# Substitutions in a nanobody against a molybdopterin synthase subunit

The target was the sulfur carrier subunit of molybdopterin synthase from Pseudomonadota.

Target sequence: MVKILFFGDLVDTLGMASDEIELQPDVTDVERLLFVLSRRGEMWKKMLLGNPKLSVTVNKQFAEKSSAVKDGDEIALVGFAVA

Starting nanobody (VHH): QVQLVETGGGLVQPGGSLRLSCTASGFTFSSYDMHWVRQAPGKGLEWLSGIIEELGIAFYADSVKGRFTISRDNAKNTLYLQMNSLQPDDTAVYFCAKAEITVSRYAIRYWGQGTQVTVSS

Predicted complex (target, then binder):
């Protein structure tokens, strides 16, 4: 299981402040995790794949697309936009 | 009642520095994400920077990254913005803001009058 936290405009646009998901064996990095989440709908795809201002942390450290994810990790997805 | 009082603005020359302060009361300061936003003359609000309390991490808009530094002193209920390399485009009223979170909303709210920063040669 991984814990996912949402901050900023992501909360409003995705409709949740947190989630917890079971990590499939082939989801080993941030990029794969974002792809899995993006399949939830068009807004998820737009905000997670099409958002150049998206920031990601893994266990409270800034992460890149290639950063590893594993069972028990805390992932934060952070997006702030102009009001 | 939530109160946020911004100070430290003023007139500076291009390339100058200012440190803004925001004194908070009426809520448990250390428990909330805090942000800086600004409003230039005739423009809408622009988000600049925020500290996400749960993560302990500061985030910045591209327009200020590398020039501005957000920090907080929970013992003094005070949020800071150190602004370096100021340019005329940074001229604005600066507000500190408190996040209000529910399961489906993340609202960045401000209550103060703001502090005027004017960058002019």
């Amino acid at each position: 299981m991984v814990k996912i936290l949402f901050f900023g405009d992501l909360v409003d646009t995705l409709g949740m402040a947190s989630d917890e998901i079971e990590l499939q064996p082939d989801v080993t990095d941030v990029e794969r995790l974002l792809f899995v989440l993006s399949r939830r709908g068009e807004m998820w795809k737009k905000m997670l794949l099409g958002n150049p201002k998206l920031s990601v942390t893994v266990n409270k450290q800034f992460a890149e697309k290639s950063s590893a994810v594993k069972d028990g990790d805390e992932i934060a997805l952070v997006g702030f936009a102009v009001a | 009642q939530v109160q946020l009082v911004e100070t430290g603005g003023g007139l500076v020359q291009p390339g100058g520095s200012l440190r803004l302060s925001c004194t908070a009361s009426g809520f448990t300061f250390s428990s909330y994400d805090m942000h800086w936003v600004r409003q230039a003359p005739g423009k809408g609000l622009e988000w600049l920077s925020g500290i996400i309390e749960e993560l302990g991490i500061a985030f910045y808009a591209d327009s200020v990254k590398g020039r501005f530094t957000i920090s907080r002193d929970n013992a003094k209920n005070t949020l800071y913005l150190q602004m370096n390399s100021l340019q005329p485009d940074d001229t604005a009223v600066y507000f500190c803001a408190k996040a209000e979170i529910t399961v489906s909303r993340y609202a960045i709210r401000y209550w103060g009058q703001g502090t005027q920063v004017t960058v002019s040669s």

Numbering runs sequentially along each chain and follows no antibody scheme. The structures and binding effects described here may be plausible, but all were computed and none was measured.

The site lay across the target's strands and neighboring loops. From the nanobody's CDR2, I52, L55, I57 and F59 covered a largely hydrophobic surface that included target F7, F62, A76 and V78. Target F80 was surrounded by binder H35, W47, I52, Y106 and I108, while CDR3 also made hydrogen bonds to target D12 and A17.

Each candidate was made from the working design, the best sequence up to that point, and compared with it.

## Candidate 1: I57L

I57L in CDR2 was predicted to bind far more weakly than the start. The isoleucine had rested against target T57, K60 and F62, whereas the leucine variant could not be placed reliably. The two residues differ only in branching, which suggested that shape mattered in this setting.

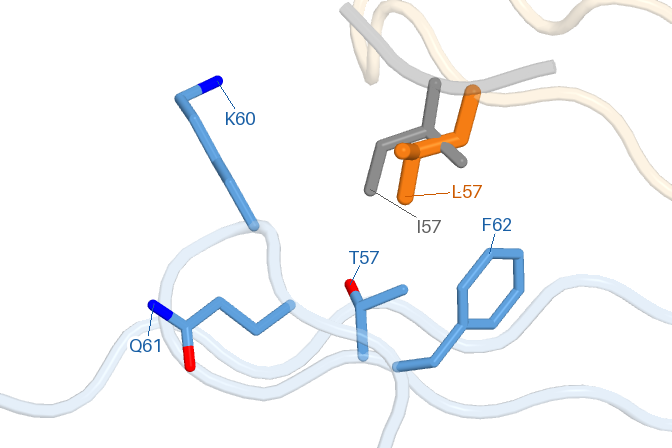
Binder I57L beside target T57, K60, Q61 and F62, with the old side chain in gray, the new one in orange and target residues in blue. Each close-up shows one of several predicted models, with close polar atoms joined by dashes; the text counts only contacts that most of the models share.

## Candidate 2: A58W

A58W, one step along CDR2, ranked lower. Alanine had only grazed target F62, and with tryptophan the binding geometry became uncertain. The large ring may have disturbed the neighboring interface residues.

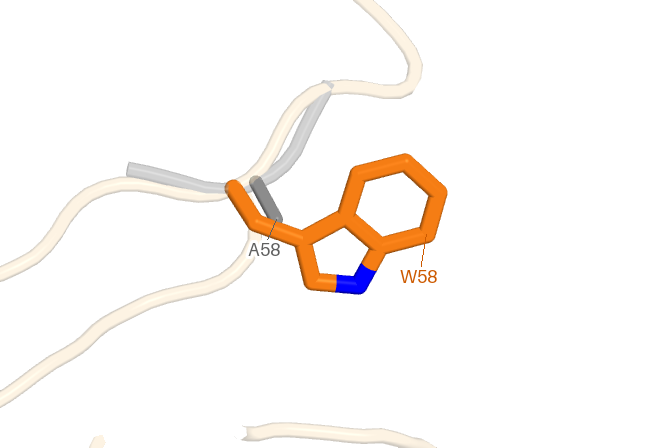
Binder A58W, with no target residue near enough to be drawn.

## Candidate 3: I52L

I52L made a much poorer predicted binder. This CDR2 isoleucine had touched target F7, V78 and F80, and no dependable complex emerged with leucine. Since hydrophobicity was preserved, the fit probably depended on isoleucine's particular shape.

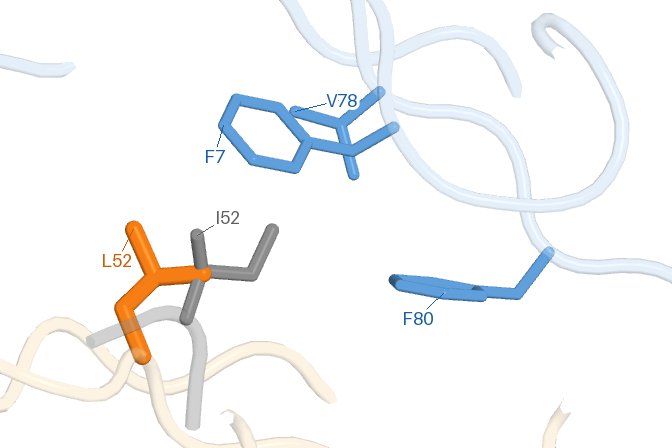
Binder I52L laid onto the earlier design's pose, with target F7, V78 and F80.

## Candidate 4: F59W

F59W in CDR2 was computed to be strongly unfavorable. Phenylalanine had lain against target S55, F62 and V78, but the variant's placement was unclear. Tryptophan's double ring may have been too large for that space.

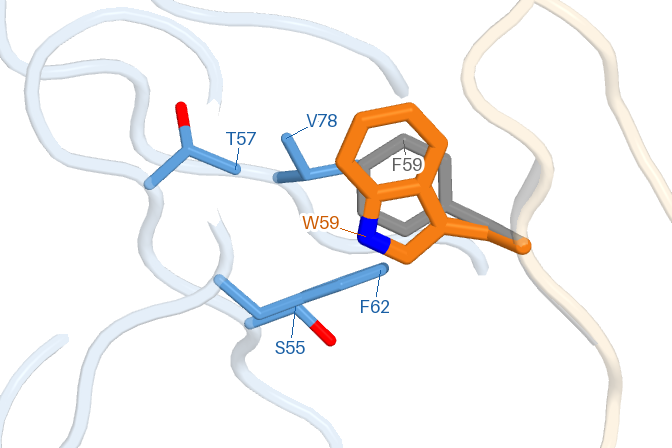
Binder F59W superimposed on the earlier pose, near target S55, T57, F62 and V78.

## Candidate 5: V103Y

With V103Y in CDR3, the nanobody was predicted to bind far worse. The valine's backbone had formed a hydrogen bond with the backbone of target A17, and the tyrosine variant gave no trustworthy arrangement. A bulky ring could have hindered the close approach of the two chains.

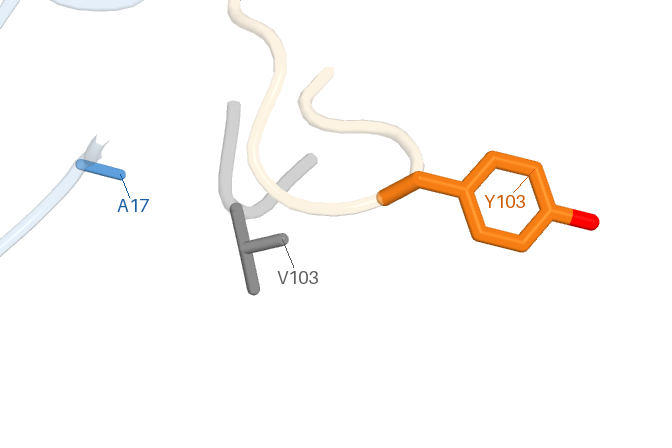
Binder V103Y laid onto the earlier pose, beside target A17.

## Candidate 6: V103G

V103G ranked lower than the start, which remained the working design. Glycine could in principle make the same backbone bond to target A17, yet this complex was also uncertain. Valine's branched side chain may have steadied the loop in a way that flexible glycine could not.

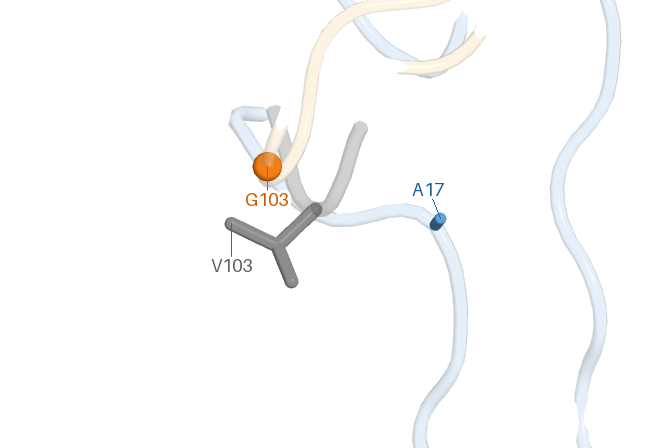
Binder V103G superimposed on the earlier pose, with target A17.

## Candidate 7: S104R

S104R in CDR3 was predicted to bind more tightly and was carried forward. Serine had brushed target V11, D12, G15 and M16, and arginine stayed in similarly light contact with V11, D12 and G15. Elsewhere, binder E54 settled against target L5. The contacts at position 104 did not themselves explain the gain.

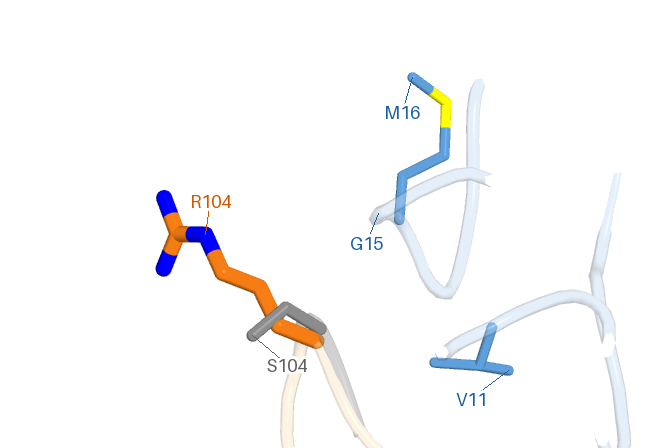
Binder S104R with target V11, G15 and M16.

## Candidate 8: E54K

E54K in CDR2 ranked higher and joined S104R in the working design. Glutamate had sat near target E74, another negative charge. Lysine kept the contact with target L5 but lay near the positive target K3. Relieving the repulsion between the acids probably outweighed that new cost.

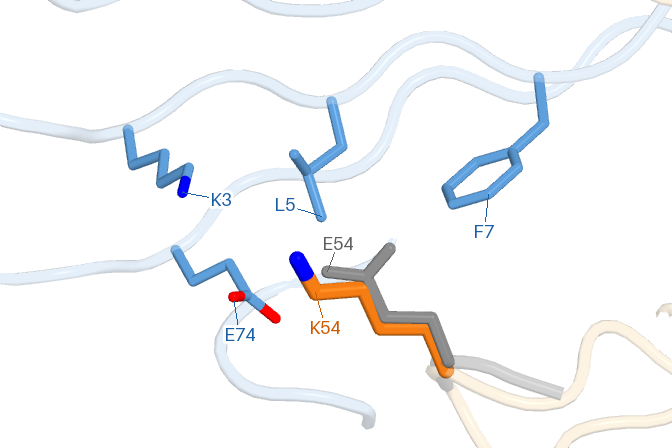
Binder E54K among target K3, L5, F7 and E74.

## Candidate 9: V103I

V103I left predicted binding about the same, so valine stayed. Isoleucine skimmed target V11, G15, M16 and A17 without the backbone hydrogen bond to A17. Because both residues branch next to the backbone, that shared shape may have mattered more than the bond itself.

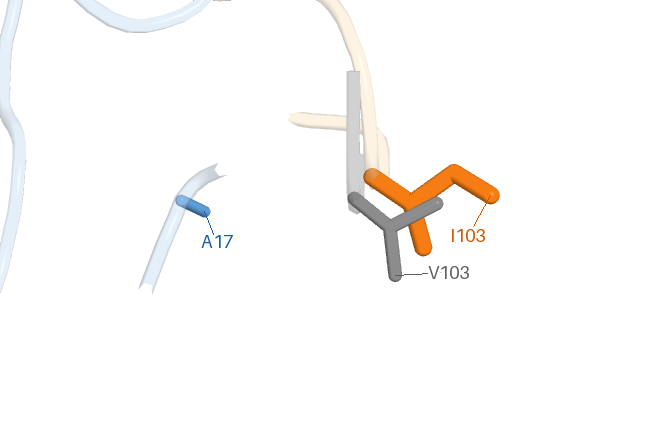
Binder V103I next to target A17.

## Candidate 10: I108P

I108P in CDR3 ranked far lower. Isoleucine had helped enclose target F80, and the proline variant had no well-defined position on the target. Proline restricts the backbone and lacks an amide hydrogen, so it may have distorted the loop as well as removing that packing.

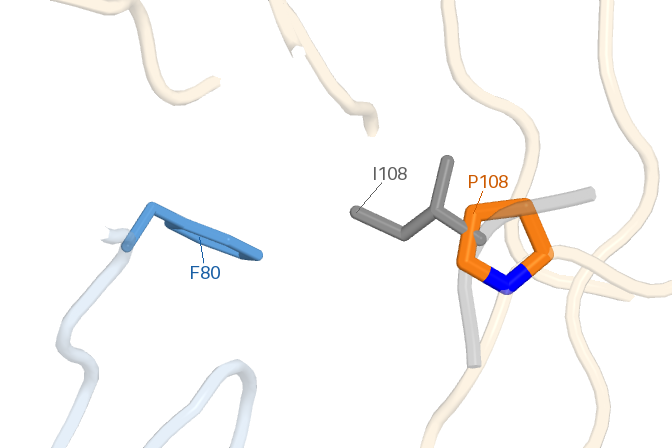
Binder I108P beside target F80.

## Candidate 11: L55D

The CDR2 substitution L55D was predicted to bind much more weakly. Leucine had covered target F7 and A76, while aspartate yielded no reliable model of the complex. A likely reason was the cost of stripping water from a charged group to place it on a nonpolar patch.

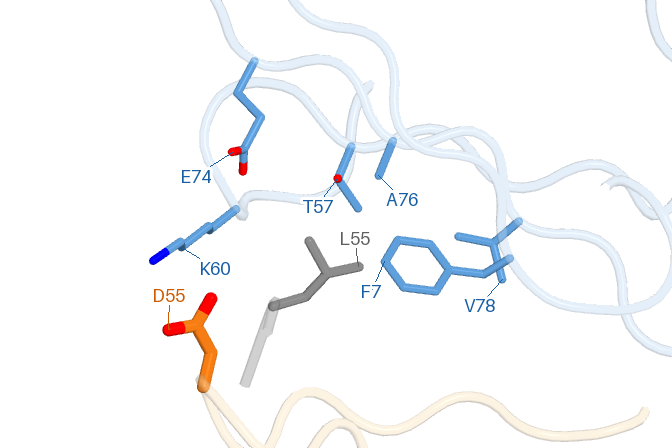
Binder L55D laid onto the earlier pose, with target F7, T57, K60, E74, A76 and V78.

## Candidate 12: K54R

K54R was computed to be favorable, and the working design now carried R54 and R104. Like lysine, arginine touched target L5, but it also leaned on F7 and formed a salt bridge with E74. Its longer reach and broad charged tip apparently made up for lying near the positive target residues K3 and K60.

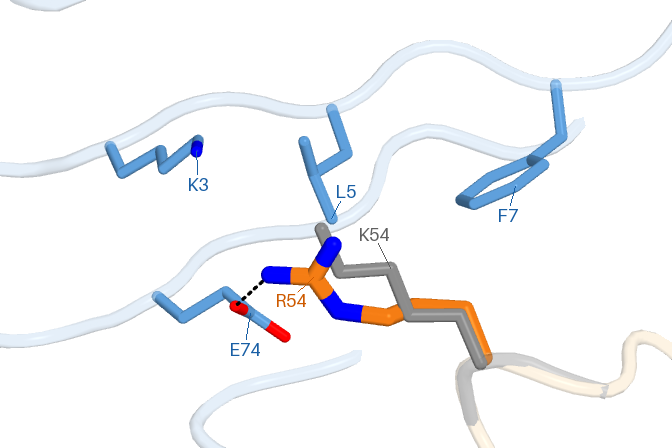
Binder K54R with target K3, L5, F7 and E74.

## Candidate 13: I57Y

I57Y gave a far poorer predicted binder. In the working design, isoleucine contacted target K60 and F62, though no longer T57. The tyrosine variant could not be positioned with confidence, perhaps because the space did not suit an aromatic ring.

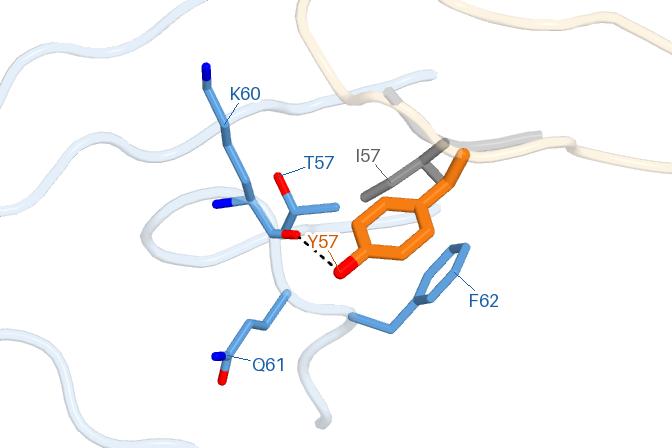
Binder I57Y near target T57, K60, Q61 and F62.

## Candidate 14: I52F

With I52F, the design was predicted to bind much worse. Phenylalanine still met target F7, V78 and F80, but binder R54 lost its contact with target F7, and binder I57 lost target K60. The larger ring seemed to hold its own partners at the expense of the rest of CDR2.

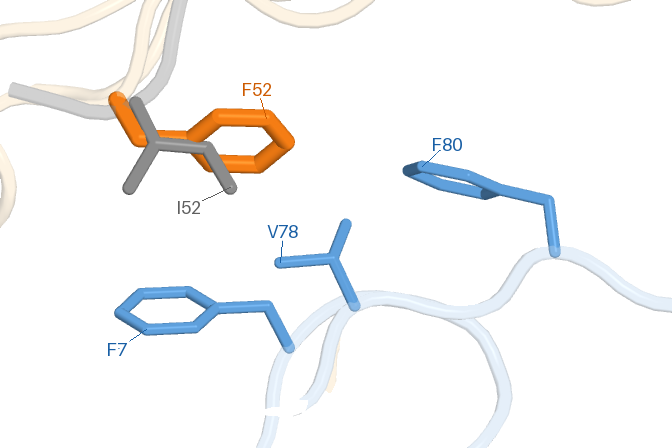
Binder I52F against target F7, V78 and F80.

## Candidate 15: Y106R

Y106R in CDR3 was computed to be highly unfavorable. Tyrosine had nestled among target F7, G8, V11 and F80, with a backbone hydrogen bond to D12, whereas arginine only grazed D12. The bond from binder V103 to target A17 and the contact of binder I108 with target F80 also disappeared, suggesting that the ring had anchored much of the loop.

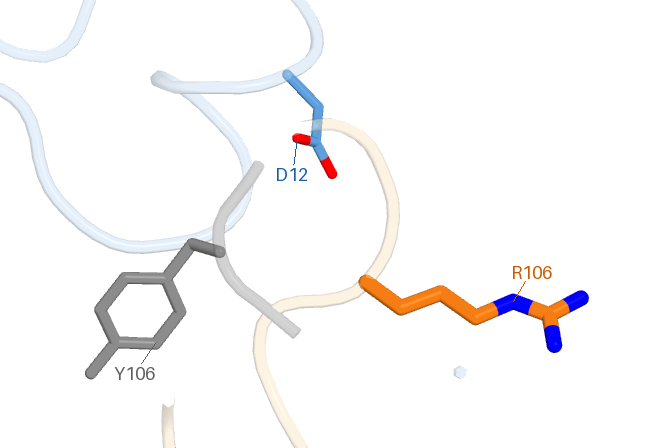
Binder Y106R near target D12, with the old binder laid onto the new pose.

## Candidate 16: I57L

I57L, this time alongside R54 and R104, was predicted to bind better and was kept. Leucine retained the contact with target F62 and exchanged K60 for T57, while binder R104 gained a hydrogen bond to the backbone of target G15.

The same substitution had ranked far lower in the starting design. The arginines may have shifted the interface enough to suit leucine, but no candidate separated their roles in this reversal.

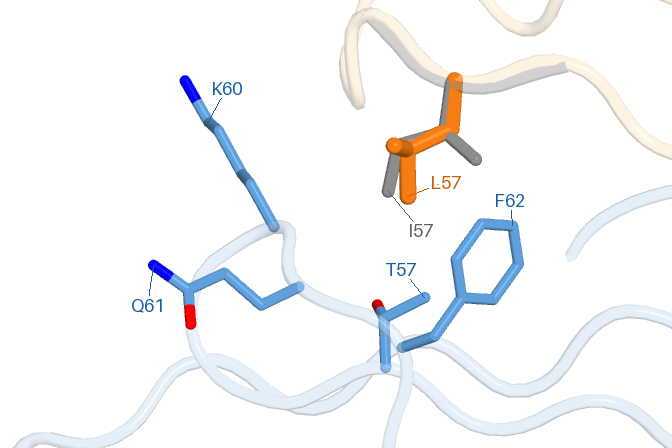
Binder I57L with target T57, K60, Q61 and F62.

## The resulting design: E54R/I57L/S104R

The best design overall carried E54R/I57L/S104R. It ranked far higher than the start, and its interface was predicted with confidence.

Final sequence: QVQLVETGGGLVQPGGSLRLSCTASGFTFSSYDMHWVRQAPGKGLEWLSGIIERLGLAFYADSVKGRFTISRDNAKNTLYLQMNSLQPDDTAVYFCAKAEITVRRYAIRYWGQGTQVTVSS

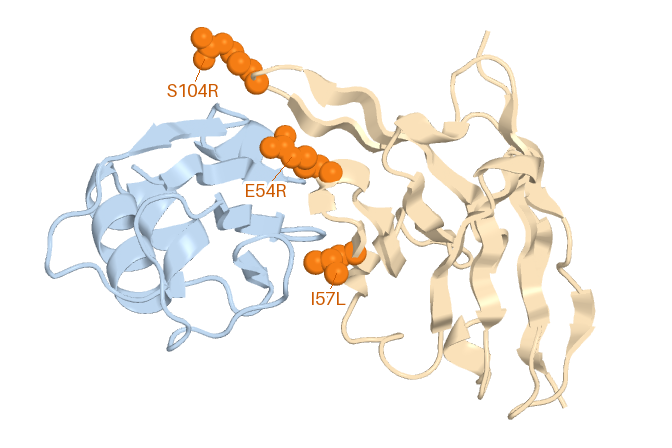
The whole final complex, with the target in pale blue, the binder in pale orange and the side chains that differ from the start as orange spheres.

## What this target wants from a binder

The predictions favored a closely fitted hydrophobic core over target F7, F62, A76, V78 and F80. On the binder, that meant isoleucine at 52 and 108, leucine at 55, phenylalanine at 59 and tyrosine at 106. Binder H35 and W47 also lined target F80 but were never varied. Position 57 suited an aliphatic side chain, with leucine preferred once R54 and R104 were present.

Around that core, the predictions favored arginine at binder position 54 to pair with target E74, arginine at 104 near the backbone of target G15, and valine or isoleucine at 103. They disfavored larger aromatic residues at 52, 57, 58, 59 and 103, acids at 54 and 55, arginine at 106, glycine at 103 and proline at 108. Even an exchange of isoleucine for leucine could carry a large predicted cost, so each substitution was best judged in the sequence that would carry it.